The target is thioredoxin from *Tritrichomonas foetus*.

Here is its sequence: MNLDNFIDFNENKEKITEKIKSTNGLVVVDFMSPTCSDCRRLAAGLPSVVKAHPDVLFLAVDVSKVETARDDWDIQHIPDVRFYKGSAEHIATIVEGLANQVEEKIRELK

And here is our starting nanobody: QVQLQESGGGLVQPGGSLRLSCAASGTDISLNYMGWYRQAPGKERELVASILFISATDYAESVEGRFTISRDNVKNTLYLQMNSLKPEDTAMYYCRDESSGSWGQGTQVTVSS

Every structure and binding effect I describe is a computer prediction, not a measurement.

## Ser55 to Gly

If I had to sum up the prediction for the binder's Ser55 to Gly, it'd be "much worse" than our baseline, the starting design. This CDR2 serine hydrogen-bonds to the target's Asp8 through both backbone and side chain. Glycine removes the hydroxyl and loosens the backbone, which may be why the mutant has no reliable docking position.

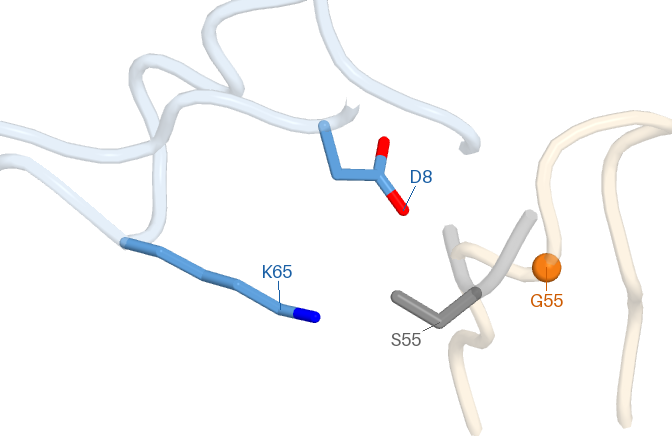
Ser55 to Gly, with the old side chain in gray, the new residue in orange, and the target's Asp8 and Lys65 in blue. Each close-up shows one of several predicted models, with close polar atoms joined by dashes; some don't hold up in repeat predictions, and the text doesn't count them.

## Ser55 to Asp

In the model, Ser55 to Asp renders the binder far less sticky than the baseline. A hydroxyl that bonds to the target's Asp8 becomes a carboxylate, and no convincing complex emerges. I suspect the like charges repel.

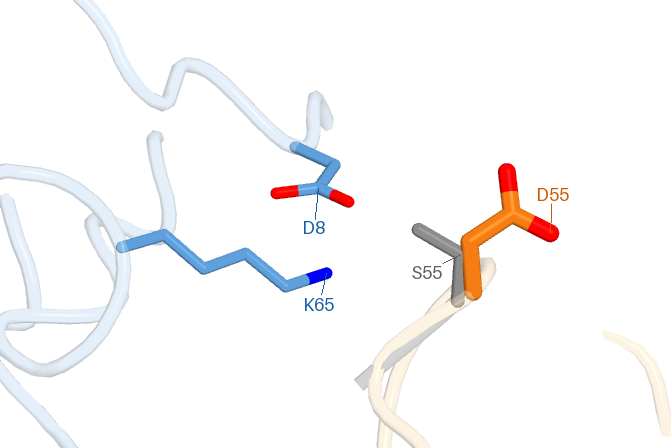
Ser55 to Asp, beside the target's Asp8 and Lys65.

## Asn32 to Gly

With Asn32 to Gly, in CDR1, the binder is predicted to hold the target much less tightly. The asparagine only grazes the target's Pro47 and Lys51, so contacts hardly explain why the mutant can't be placed with confidence. Perhaps glycine makes the loop too flexible.

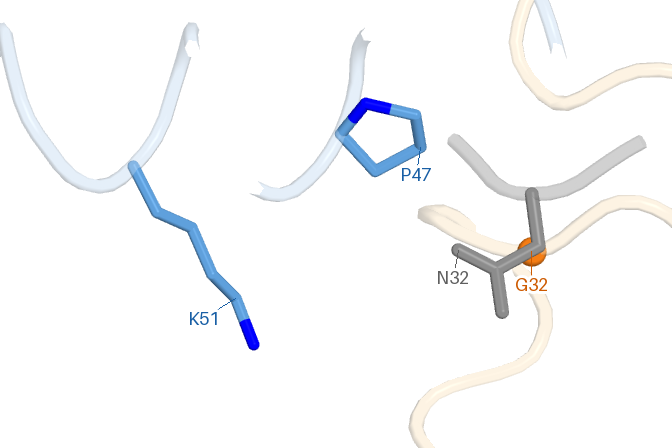
Asn32 to Gly, with the target's Pro47 and Lys51.

## Phe53 to Leu

The Phe53 to Leu mutant is expected to lose affinity. In the baseline, this CDR2 ring sits in a pocket lined by the target's Phe6, Met32, Ala43, Leu46 and Ala60. Leucine is hydrophobic too, but probably too small to fill that space, and the mutant's binding mode is uncertain.

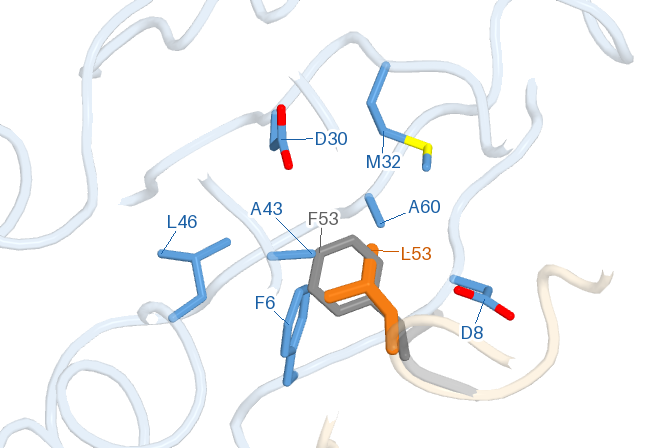
Phe53 to Leu, among the target's Phe6, Met32, Ala43, Leu46 and Ala60.

## Ile54 to Pro

For Ile54 to Pro, the computed call on binding is strongly unfavorable. The isoleucine, also in CDR2, rests against Asp8 on a target strand, while the mutant has no dependable fit. Proline restricts the backbone and lacks an amide hydrogen, and either could hurt beside a strand.

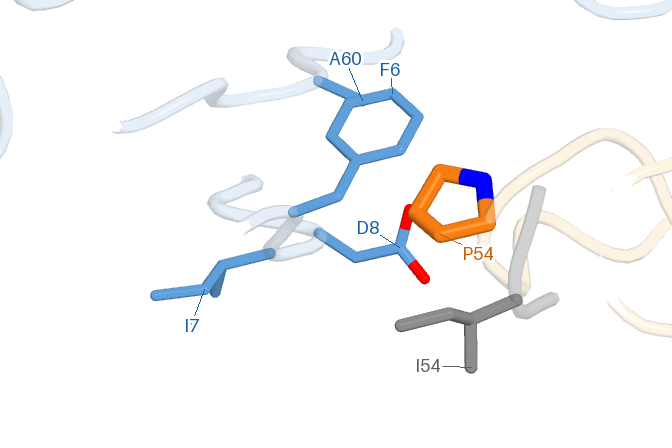
Ile54 to Pro, with the target's Phe6, Ile7, Asp8 and Ala60.

## Ser55 to Trp

My short summary of the prediction for Ser55 to Trp is "far worse." We again give up the hydroxyl that bonds to the target's Asp8, and no clear docking arrangement results. A bulky indole may simply not fit where serine does.

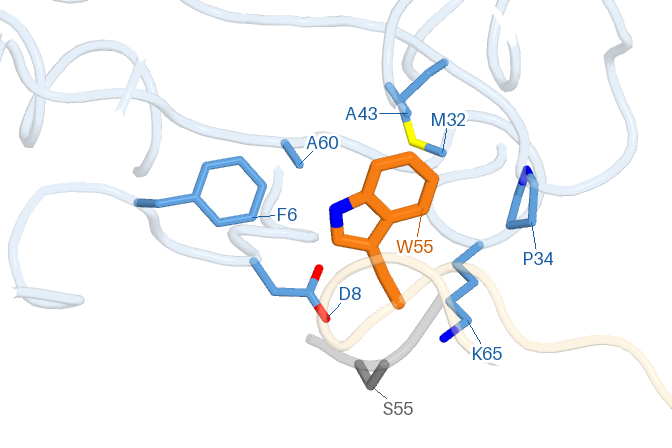
Ser55 to Trp, with target residues including Asp8, Met32, Pro34 and Lys65.

## Tyr33 to Leu

Tyr33 to Leu leaves the modelled binder much less sticky. This CDR1 tyrosine lies against Arg40 and Ala44 on a target helix. The mutant's placement is unreliable, and my inference is that leucine can't cover the helix as a broad aromatic ring does.

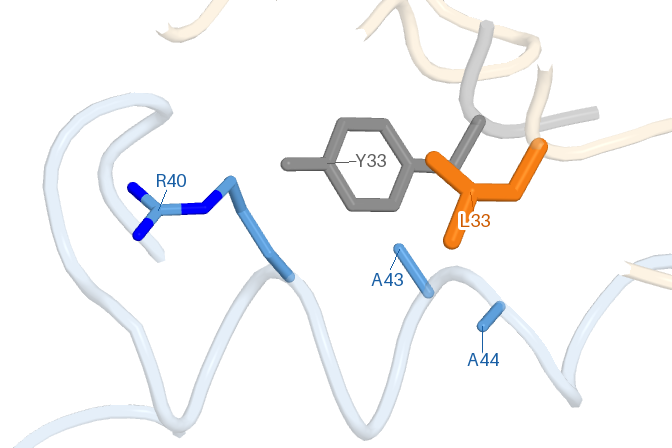
Tyr33 to Leu, with the target's Arg40, Ala43 and Ala44.

## Ser55 to Ala

With Ser55 to Ala, the binder appears in the calculations to bind less tightly, so the starting design remains our baseline. The loss is milder than with the other replacements here, though the docking is still doubtful. Alanine removes only the hydroxyl, which suggests that the side-chain bond to the target's Asp8 matters in itself.

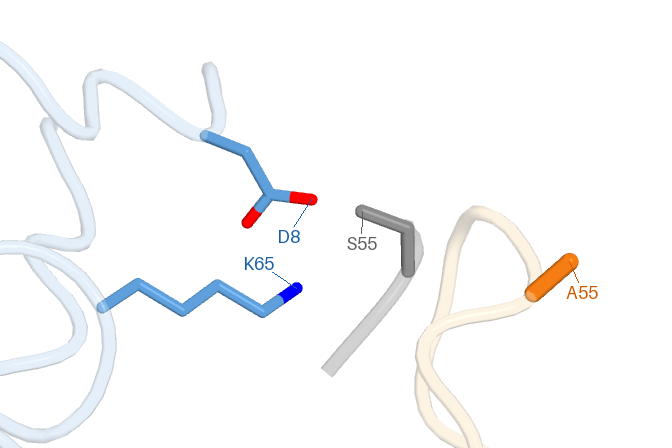
Ser55 to Ala, beside the target's Asp8 and Lys65.

## Leu31 to Ile

The Leu31 to Ile mutant is predicted to gain a great deal of affinity, and it becomes the baseline. Before and after, this CDR1 residue touches the target's Leu3, Phe6, Pro47 and Val50. The gains come elsewhere: binder Tyr33 meets target Ala43, binder Ile54 meets target Phe6, and binder Ser55 makes a backbone hydrogen bond to target Lys65. Isoleucine branches closer to the backbone, and that shape may seat the loops better.

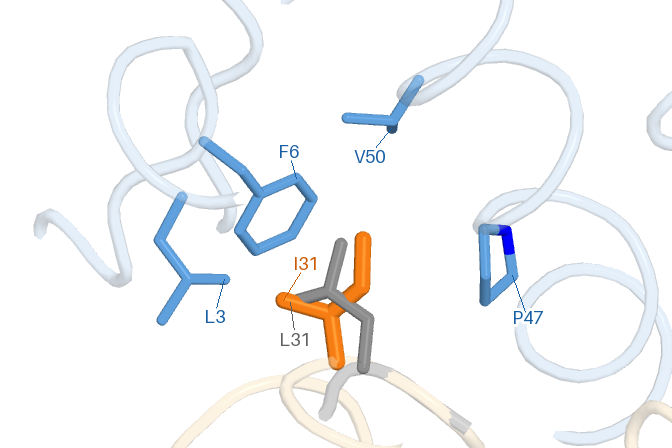
Leu31 to Ile, among the target's Leu3, Phe6, Pro47 and Val50.

## Phe53 to His

Evaluated against this new baseline, Phe53 to His gets an unfavorable prediction. Histidine still touches the target's Phe6, Met32, Ala43 and Ala60 but loses Leu46, and the binder's Ser55 loses its bond to target Lys65. A smaller, more polar ring seems a poorer match for this largely hydrophobic pocket.

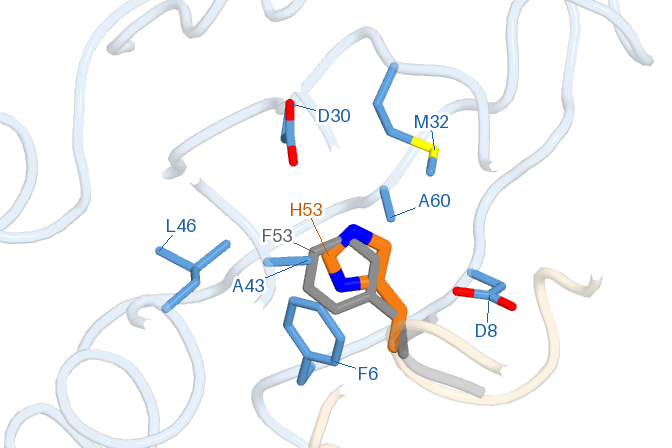
Phe53 to His, among the target's Phe6, Met32, Ala43, Leu46 and Ala60.

## Ser99 to Arg

In a word, the forecast for Ser99 to Arg is "worse," and by a wide margin. This CDR3 serine hydrogen-bonds to the backbone of the target's Ala44. With arginine there is no trustworthy complex, possibly because such a long side chain can't be accommodated so near the helix.

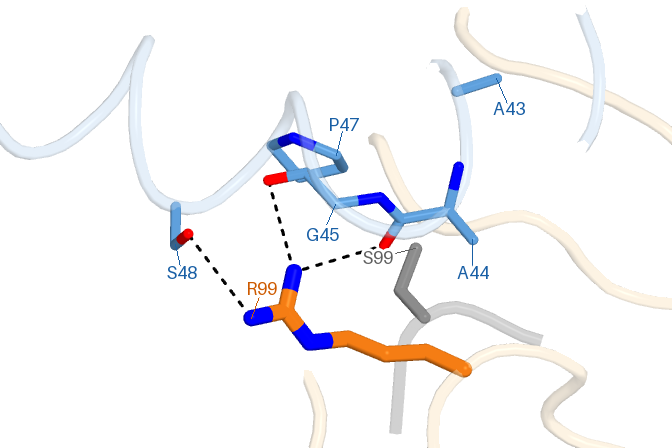
Ser99 to Arg, with the target's Ala43, Ala44, Gly45, Pro47 and Ser48.

## Ile54 to Arg

Ile54 to Arg makes the binder stickier in the model, and we carry it forward with Ile31. Isoleucine leans on the target's Phe6 and Asp8. Arginine keeps the Asp8 contact, adds a hydrogen bond to it through its own backbone, and reaches the target's backbone at Leu3 and Phe6 with side-chain hydrogen bonds. Its length and many donors probably suit the exposed carbonyls there.

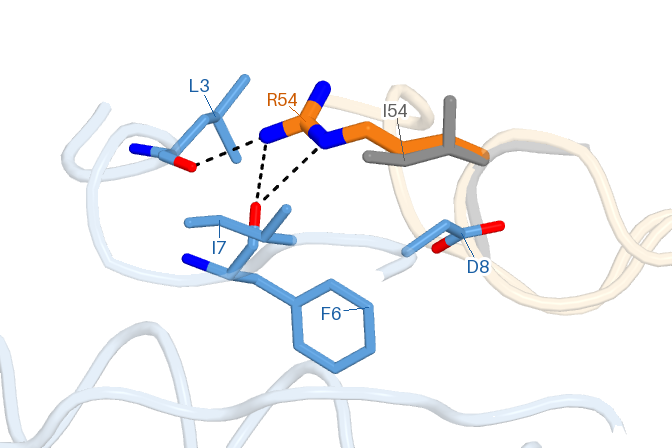
Ile54 to Arg, with the target's Leu3, Phe6, Ile7 and Asp8.

## Asn32 to Asp

With Asn32 to Asp, the binder is predicted to bind about as tightly as the baseline, so Asn32 stays. Both side chains touch the target's Pro47, and aspartate adds a salt bridge to its Lys51. Surface salt bridges often barely repay the cost of shedding water, which may be the case here.

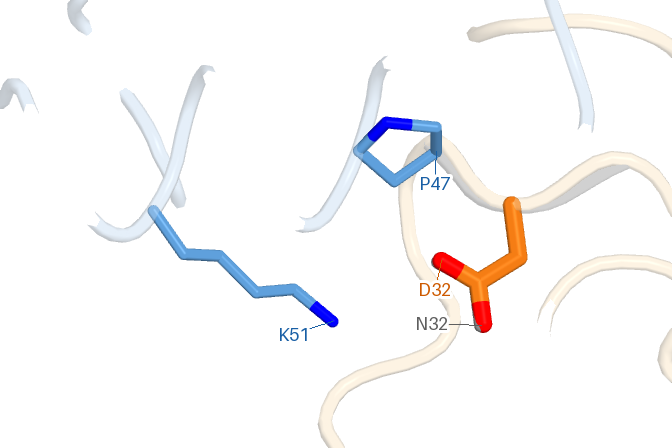
Asn32 to Asp, with the target's Pro47 and Lys51.

## Ala56 to His

The Ala56 to His mutant is expected to lose affinity heavily. Alanine, in CDR2, touches just the target's Pro34. Histidine adds contacts with target Asp8, Met32 and Asp62, including a hydrogen bond to Asp8. But binder Ser55 loses its bond to target Lys65, and binder Asp58 comes away from target Pro34 and Thr35. The larger residue may be displacing its neighbors.

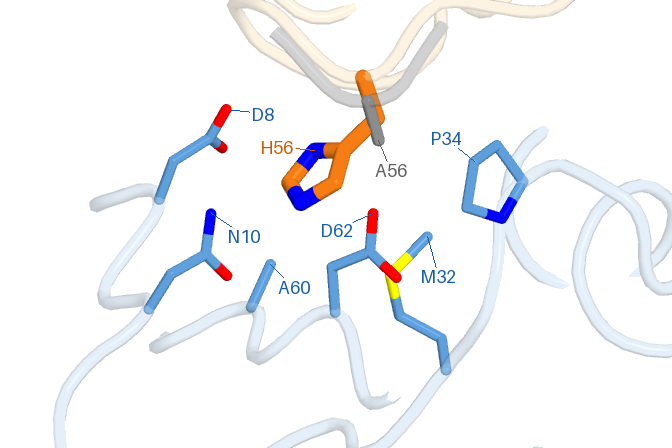
Ala56 to His, with the target's Asp8, Met32, Pro34 and Asp62.

## Tyr33 to Asn

The computed verdict on Tyr33 to Asn is strongly unfavorable. The baseline tyrosine covers the target's Arg40, Ala43 and Ala44, whereas the mutant has no well-defined position. A short amide presumably offers too little surface to replace the ring.

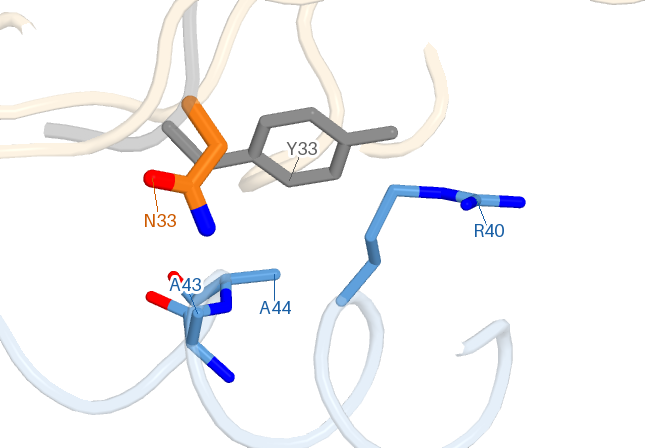
Tyr33 to Asn, with the target's Arg40, Ala43 and Ala44.

## Phe53 to Tyr

If I had one word for the prediction on Phe53 to Tyr, it'd be "better," and this mutation joins the baseline. The ring keeps its contacts with the target's Phe6, Met32, Ala43, Leu46 and Ala60, and the new hydroxyl hydrogen-bonds to target Asp30. Binder Asn32 loses touch with target Pro47, apparently a tolerable cost. Unlike histidine, tyrosine seems to add polarity while still filling the pocket.

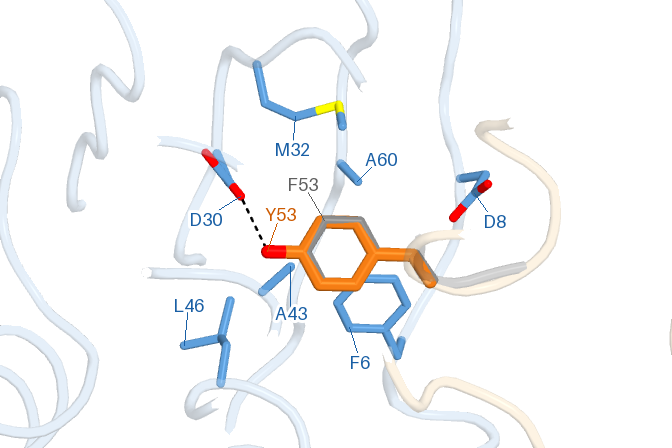
Phe53 to Tyr, among the target's Phe6, Asp30, Met32, Ala43, Leu46 and Ala60.

## Arg54 to Pro

Arg54 to Pro is predicted to render the binder far less sticky. Arginine's hydrogen bonds to the target's Leu3, Phe6 and Asp8 disappear, and proline only brushes Asp8. Binder Ile31 picks up target Lys51, and binder Leu52 picks up target Pro34, but these seem poor compensation for losing hold of the strand.

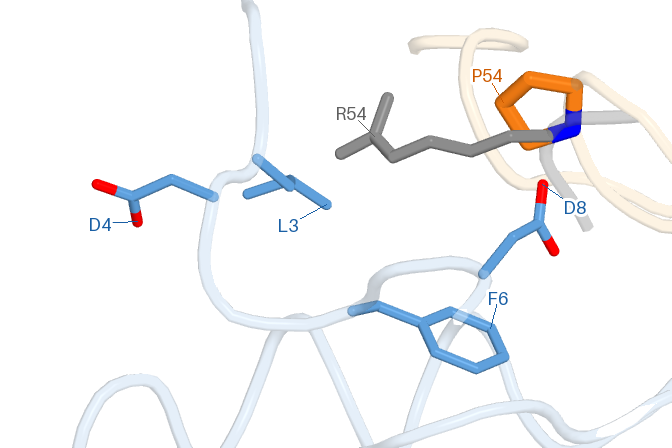
Arg54 to Pro, with the target's Leu3, Asp4, Phe6 and Asp8.

## Tyr33 to Asn, alongside Tyr53

With Tyr33 to Asn on the current baseline, the modelled binder again binds much less tightly. The ring that covers the target's Arg40, Ala43 and Ala44 is gone, and the docking is unresolved. Having Tyr53 in the pocket apparently doesn't make up for it.

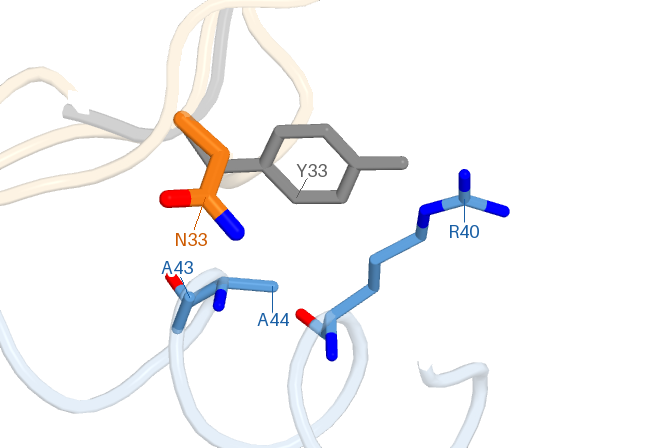
Tyr33 to Asn, laid onto the earlier design's pose, with the target's Arg40, Ala43 and Ala44.

## Ile31 to Met

The Ile31 to Met mutant is expected to suffer a large loss of affinity. Methionine touches the target's Leu3, Phe6, Pro47 and Val50, just as isoleucine does, but binder Arg54 loses its backbone hydrogen bond to target Asp8. As with leucine, side-chain shape here seems to influence how CDR2 sits.

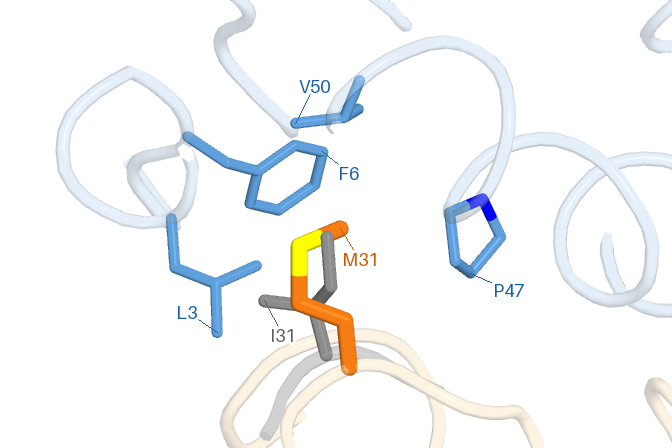
Ile31 to Met, among the target's Leu3, Phe6, Pro47 and Val50.

## What this target wants

The best design combines Leu31 to Ile, Ile54 to Arg and Phe53 to Tyr. It is predicted to bind far better than the start, with a confidently modelled interface.

Here is its sequence: QVQLQESGGGLVQPGGSLRLSCAASGTDISINYMGWYRQAPGKERELVASILYRSATDYAESVEGRFTISRDNVKNTLYLQMNSLKPEDTAMYYCRDESSGSWGQGTQVTVSS

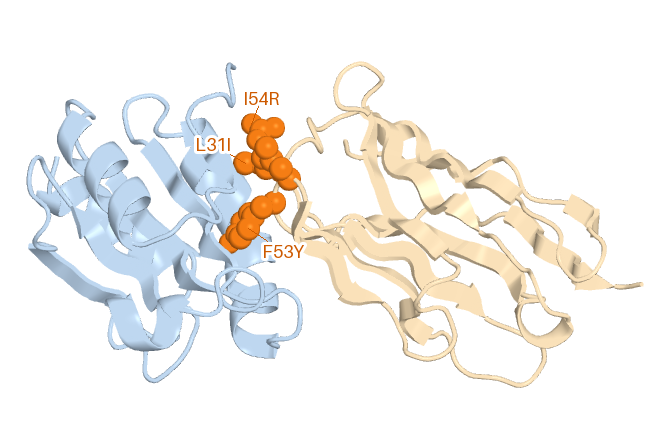
The whole final complex, with the target in pale blue, the binder in pale orange, and the side chains that differ from the start as orange spheres.

In the binder's CDR2, the predictions favor a large aromatic at 53, preferably tyrosine, which fills the pocket and reaches the target's Asp30. They favor arginine at 54 to bond with the target's backbone, serine at 55 to pair with its Asp8, and alanine over the bulkier histidine at 56.

In CDR1, they favor isoleucine at 31 for the hydrophobic patch and tyrosine at 33 against the helix, while 32 accepts asparagine or aspartate. In CDR3, they prefer serine to arginine at 99. The binder's Asp28 also contacts target Lys51, and its Leu52 and Asp58 contact target Arg40, but no mutant tests those positions.

The predictions argue against glycine at binder position 32, proline at 54, leucine or methionine at 31, smaller side chains at 33 or 53, and losing the hydroxyl at 55. And extra contacts alone aren't enough: the mutations they favor add to the interface while leaving its main anchors in place.